User: The target is the NIL domain-containing protein from an unclassified Sphingopyxis.

Target sequence: MTRQFRIVAYPDPQTLPRIIGVFAQRSLIPATLAARLCDGMVQIEVGFDDLDPATAAIVTAKLHEAVLVASARCDVIENAEDGCGAPATPTAAAA

Starting nanobody, numbered sequentially along the chain: QVQLQESGGGLVQPGGSLRLSCAASGSTSGINLMGWYRQAPGKQRELVAAINRKGSADYADSVKGRFTISRDNAKNTVYLQMNSLKPEDTAVYYCTAVDKTEWTPYWGQGTQVTVSS

All structures and binding effects here are computed predictions, not laboratory measurements.

As a first step, is the binder variant with S56L and T96I worth pursuing?

Model: No, it is predicted to bind worse. The binder's S56 in CDR2 only grazes target V67, as T96 in CDR3 does target M41. With both enlarged, the binder has no reliable placement, so the contacts cannot show which mutation is responsible. The starting design remains the running best.

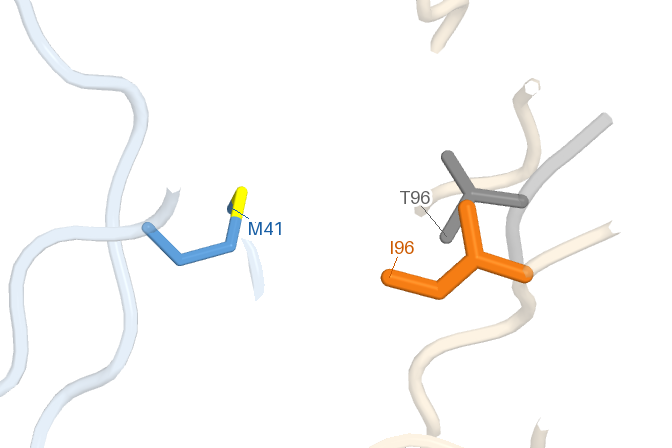
T96I beside target M41, with the old side chain gray, the new one orange and the target blue. In every panel, a dashed line is a polar contact in that particular model; only those that persist from model to model count as bonds in the text.

User: Does V98Y improve binding, or is it a liability?

Model: It improves predicted binding and is carried forward. The binder's V98 in CDR3 rests against target A70 alone, whereas tyrosine also reaches V8 and M41. Elsewhere, binder L47 picks up target P11, while binder L33, Y37 and P105 lose contacts with target Y10, G40 and M41, respectively. Covering more of this hydrophobic patch with a ring apparently outweighs those losses.

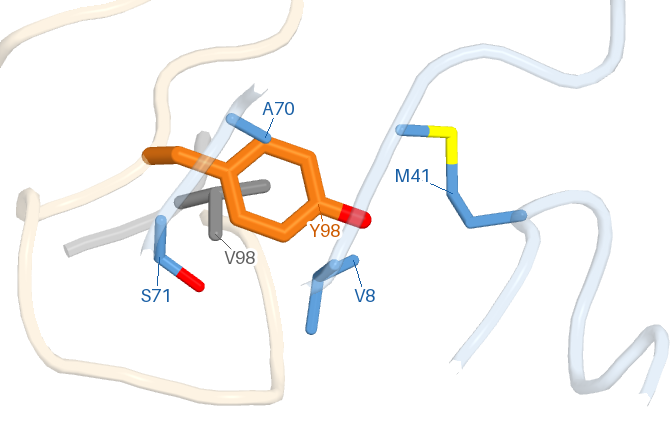
V98Y with target V8, M41, A70 and S71.

User: True or false: the L33F variant would outperform the running best in binding the target.

Model: False, it is predicted to underperform badly and is dropped. The binder's L33 in CDR1 lies against target A70, and with phenylalanine no dependable binding arrangement emerges. Since binder Y98 also touches that alanine, there may be too little room for another ring.

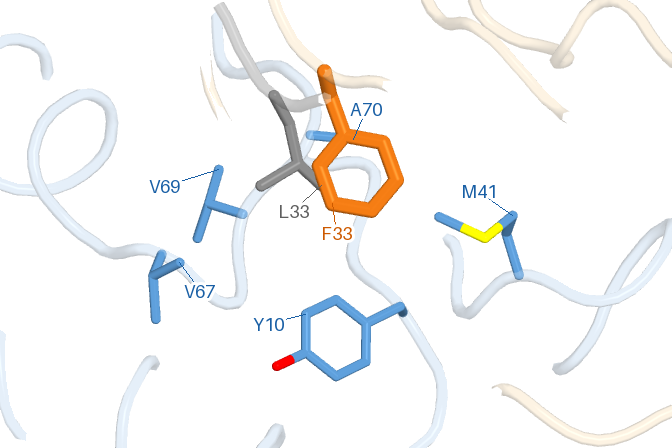
L33F amid target Y10, M41, V67, V69 and A70.

User: Were the binder to carry W103K, how would it fare relative to the running best?

Model: Likely far worse, so the mutation is discarded. The binder's W103 in CDR3 covers target R6, I7, V8 and Q43, while the lysine variant cannot be placed with confidence. Giving up a broad nonpolar surface and bringing a positive charge near target R6 could both contribute.

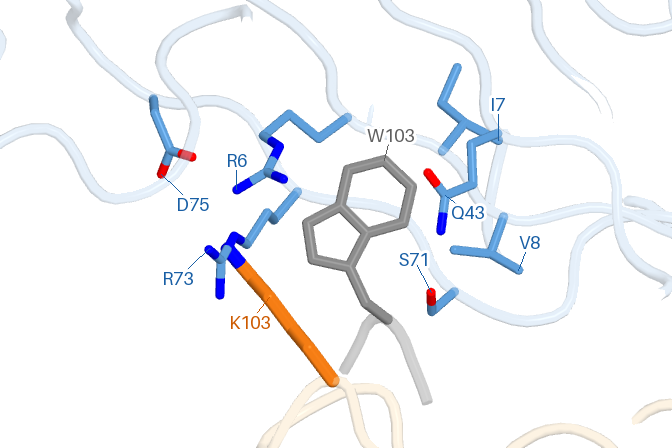
W103K laid onto the earlier design's pose, near target R6, I7, V8 and Q43.

User: Predict the outcome of K54R, T101Y and W103L together on complex formation.

Model: Complex formation is predicted to be favoured, and all three join the running best. In CDR2, K54 forms a salt bridge with target E65, which R54 only brushes. In CDR3, T101Y exchanges a backbone hydrogen bond to target R73 for packing against H64. W103L keeps target R6 and V8, gives up I7 and Q43, and adds R73. Leucine may suit the valine and the arginines' nonpolar stems, but this step isolates no single mutation.

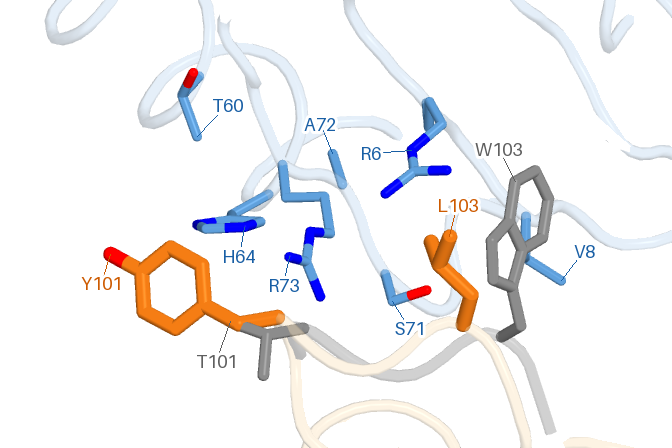
W103L and T101Y with target R6, V8, H64 and R73.

User: Claim: the Y98F variant and the running best bind about equally. True or false?

Model: False; the variant is predicted to bind worse, so Y98 stays. Phenylalanine meets target V8, M41 and A70 just as tyrosine does. The hydroxyl therefore seems to matter, though the contacts do not explain why.

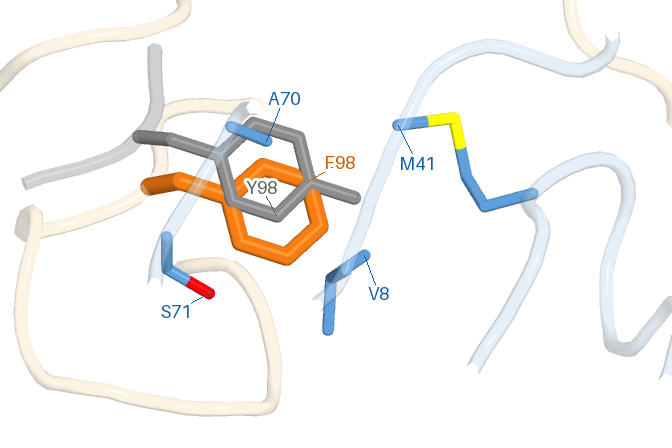
Y98F beside target V8, M41, A70 and S71.

User: Is the Y98H variant worth pursuing for binding?

Model: No, its modelled binding is weaker, and tyrosine is kept. Histidine holds on to target A70 but loses V8 and M41, and the backbone hydrogen bond from binder Y59 to target Y10 also goes. The smaller, more polar ring probably cannot span the hydrophobic patch.

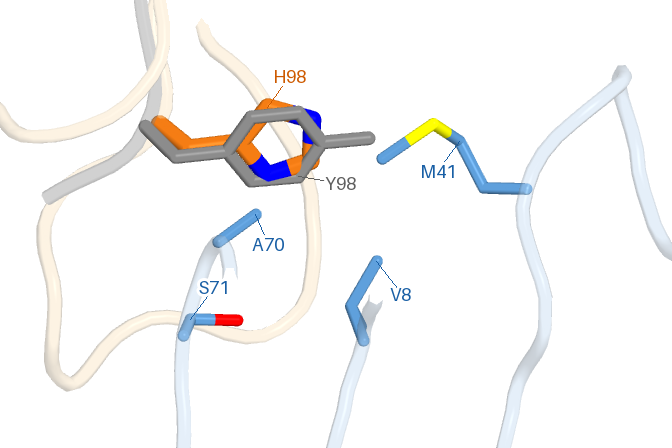
Y98H with target V8, M41, A70 and S71.

User: Does combining D58N, Y101I and L103G improve binding, or is it a liability?

Model: It is a large predicted liability, and none is kept. In CDR2, D58N preserves packing against target Y10 and removes a negative charge near target D12. However, Y101I reduces packing against target H64 to a glancing touch, and L103G abandons the packing against target R6, V8 and R73, leaving only faint contact with V8 and S71. Binder Y59 also loses its bond to target Y10. The lost CDR3 packing plausibly outweighs any relief of repulsion.

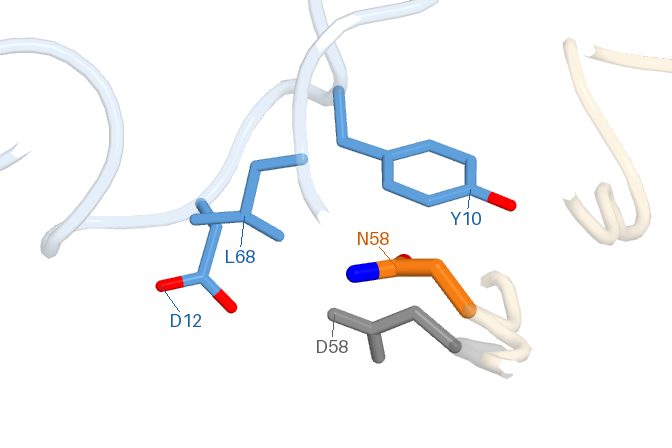
D58N near target Y10, D12 and L68.

User: True or false: L33F, made on the present running best, would outperform it.

Model: False, it is expected to fall far short and is set aside. Leucine still contacts target A70, and phenylalanine again leaves the binder without a trustworthy placement. If crowding is the cause, the mutations adopted since have not eased it.

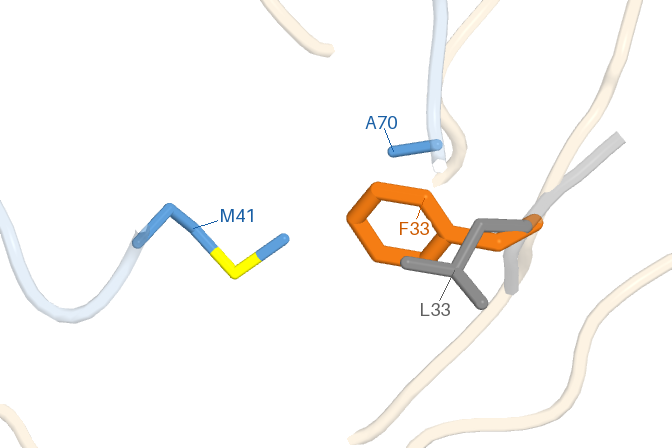
L33F overlaid on the earlier design's pose, beside target M41 and A70.

User: Were the binder to carry Y98R, how would it fare against the target?

Model: Likely far worse than the running best, which stands. Tyrosine covers target V8, M41 and A70, whereas arginine yields no convincing complex. A flexible, charged side chain is presumably a poor match for that nonpolar surface.

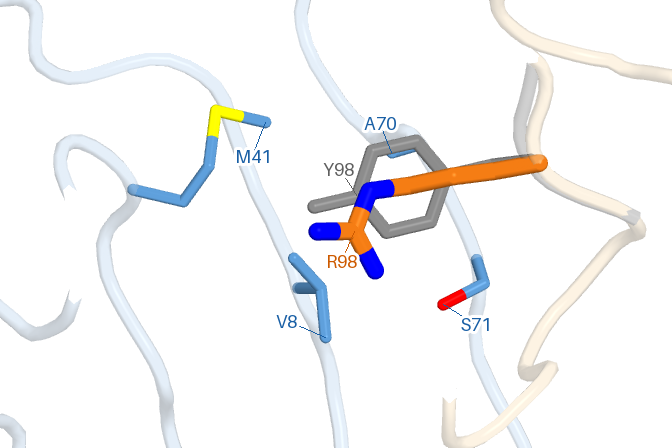
Y98R laid onto the earlier design's pose, with target V8, M41, A70 and S71.

User: Predict the effect of L33A with D58Y on complex formation.

Model: Complex formation is predicted to be favoured, and both are carried forward. The binder's A33 still reaches target A70 despite its size. D58Y removes the like charge near target D12 and extends packing from Y10 to P11. Binder N32 gains a hydrogen bond to the backbone of target A70, and binder R54 and Y98 settle against target E65 and S71, respectively, although binder Y59 loses its bond to target Y10. Less crowding, less repulsion and broader packing may all help, but their shares cannot be separated.

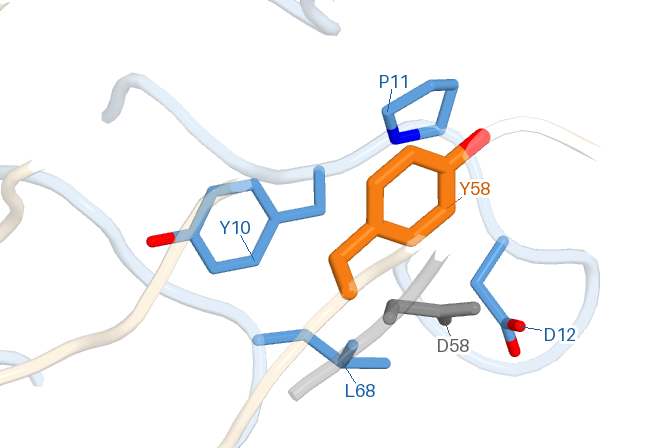
D58Y with target Y10, P11, D12 and L68.

User: Claim: the N32K variant and the running best bind about equally. True or false?

Model: False; the variant's computed binding is worse, so N32 stays. This CDR1 asparagine hydrogen-bonds to the backbone of target V69 and A70, while lysine finds no lasting contact. The packing of binder R54 against target E65 and binder Y98 against target S71 disappears too. A short amide seems better shaped for this stretch of backbone than a long, charged chain.

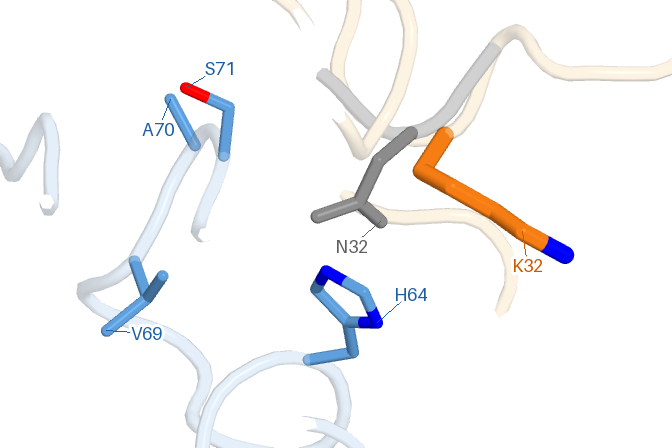
N32K near target H64, V69, A70 and S71.

User: Is the variant with Y58R, D99S and Y101L worth pursuing?

Model: No, it is predicted to bind far worse and is dropped. Where binder Y58 lies against target Y10 and P11, arginine contacts Y10 and L68, bonds to the P11 backbone and forms a salt bridge with D12. Binder position 99 only skims target S71 either way. Y101L loses target H64 but keeps R73 and adds a backbone hydrogen bond to it. These contacts do not readily explain so large a decline, and they show that a new salt bridge is no guarantee of a better design.

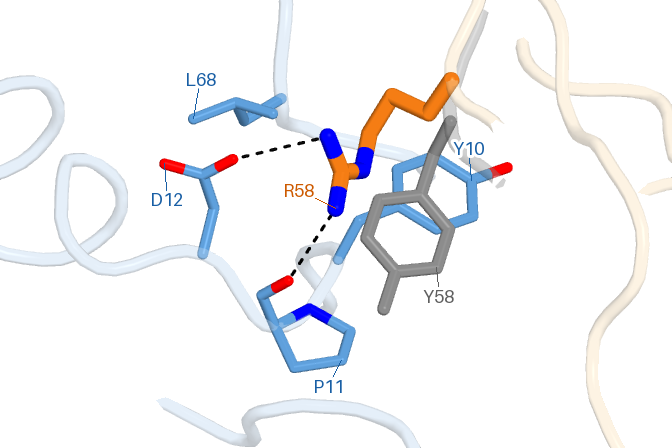
Y58R beside target Y10, P11, D12 and L68.

User: On the current running best, does Y98H improve binding, or is it a liability?

Model: It is a predicted liability, and Y98 is retained. Of target V8, M41, A70 and S71, histidine keeps only A70. New hydrogen bonds from binder Y58 to target D12 and from the binder's D99 backbone to target S71 apparently cannot make up for the uncovered patch.

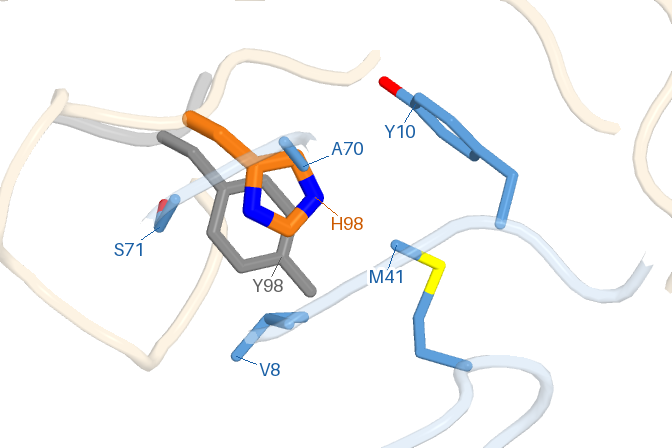
Y98H amid target V8, Y10, M41, A70 and S71.

User: True or false: the L103Y variant would outperform the running best.

Model: False, it is predicted to underperform by a wide margin, so leucine stays. Tyrosine keeps target R6 and V8 but trades R73 for packing and a hydrogen bond with Q43. Losing target R73 or partly burying a hydroxyl may be costly. Bulk alone is a doubtful explanation, because earlier designs accommodate tryptophan here.

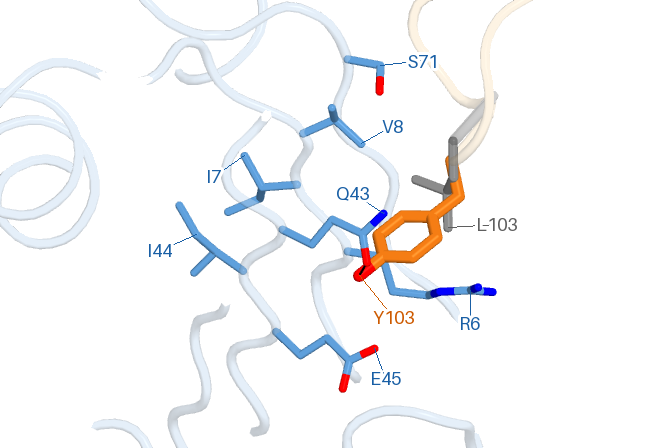
L103Y with target R6, V8 and Q43.

User: Were the binder to carry S56K, K100Y and L103R, how would it fare?

Model: Likely far worse than the running best, so none is adopted. S56K still contacts target V67. K100Y in CDR3 keeps its packing against target H64 and its backbone pairing with A72, but loses the backbone bond to H64. L103R gives up target R73 and gains a salt bridge with E45, while placing a positive charge close to R6. Binder Y58 gains a bond to target D12, but binder N32 and Y98 lose target A70 and S71, respectively. Repulsion at position 103 would fit with W103K, though this step does not isolate it.

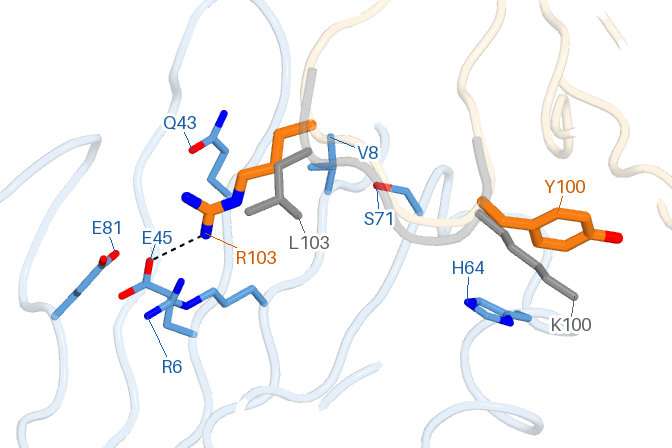
L103R and K100Y with target R6, V8, E45 and H64.

User: Predict the outcome of N52D on complex formation.

Model: Complex formation is predicted to be strongly favoured, and the mutation enters the running best. The binder's N52 in CDR2 hardly reaches target A66 and V67, whereas aspartate hydrogen-bonds to the backbone of L68. Binder R54 switches from packing against target E65 to bonding with its backbone, binder S56 moves from target V67 to L68, and binder Y98 loses target S71. A carboxylate is a strong acceptor for a backbone NH, so it may anchor CDR2 against this target loop.

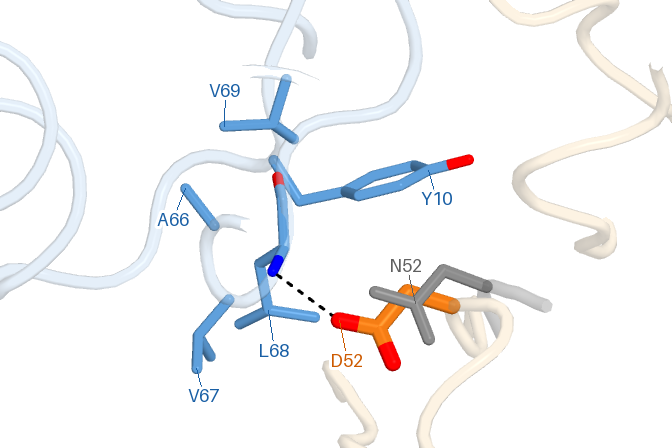
N52D beside target A66, V67, L68 and V69.

User: Claim: the variant with A57T, Y98S and K100R binds about as well as the running best. True or false?

Model: False; it is expected to bind far worse and is discarded. A57T in CDR2 swaps a faint touch on target L68 for one on V67, and K100R preserves the contacts with target H64 and A72. Y98S keeps target A70 but loses V8 and M41. In the binder's framework, Y37 shifts from target D39 to G40 and M41, and binder R45 loses its salt bridge with D39. Binder N32 loses its bond to target V69, while binder Y58 gains one to target D12. The missing ring is a likely cause given the other variants at position 98, but it is not tested alone here.

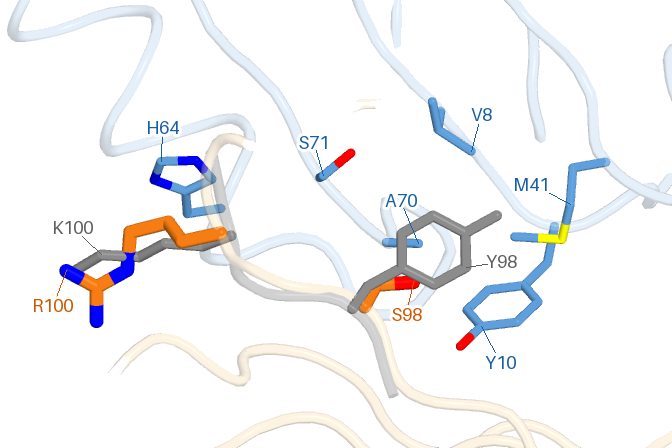
K100R and Y98S with target V8, M41, H64 and A70.

User: Which design is best overall, and what does this target want from a binder?

Model: The best design carries L33A, N52D, K54R, D58Y, V98Y, T101Y and W103L, and is predicted to bind far better than the start.

Its sequence is: QVQLQESGGGLVQPGGSLRLSCAASGSTSGINAMGWYRQAPGKQRELVAAIDRRGSAYYADSVKGRFTISRDNAKNTVYLQMNSLKPEDTAVYYCTAYDKYELTPYWGQGTQVTVSS

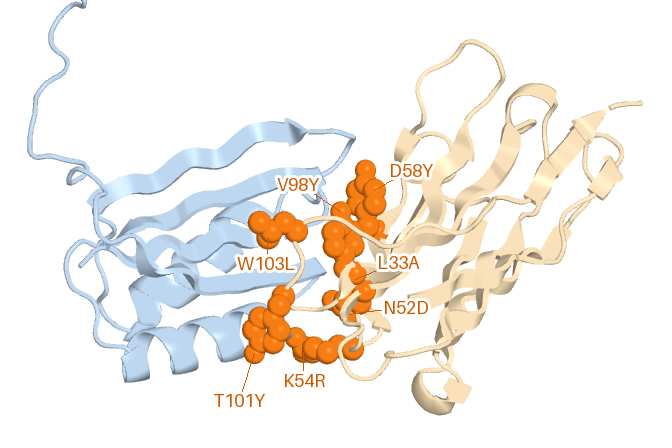
The whole final complex, with the target pale blue, the binder pale orange and the side chains that differ from the start as orange spheres.

The predictions favour a binder that covers the target's nonpolar patches and hydrogen-bonds to its backbone. Single mutations give the clearest support to binder Y98 over target V8, M41 and A70, binder D52 at the backbone of target L68, and binder N32 at the backbone of target V69 and A70. Leucine at position 103, against target R6, V8 and R73, is much preferred to tyrosine.

With support only from combined mutations, they also favour a small residue at binder position 33, tyrosine at 58 against target Y10, P11 and L68, and tyrosine at 101 against target H64 and R73. The backbones of binder K100 and E102 add hydrogen bonds to target H64, A72 and S71, and the binder's Y37 and R45 hold target D39.

In the binder, the predictions argue against phenylalanine at 33, lysine at 32, smaller or positively charged replacements for Y98, and a positive charge at 103 beside target R6.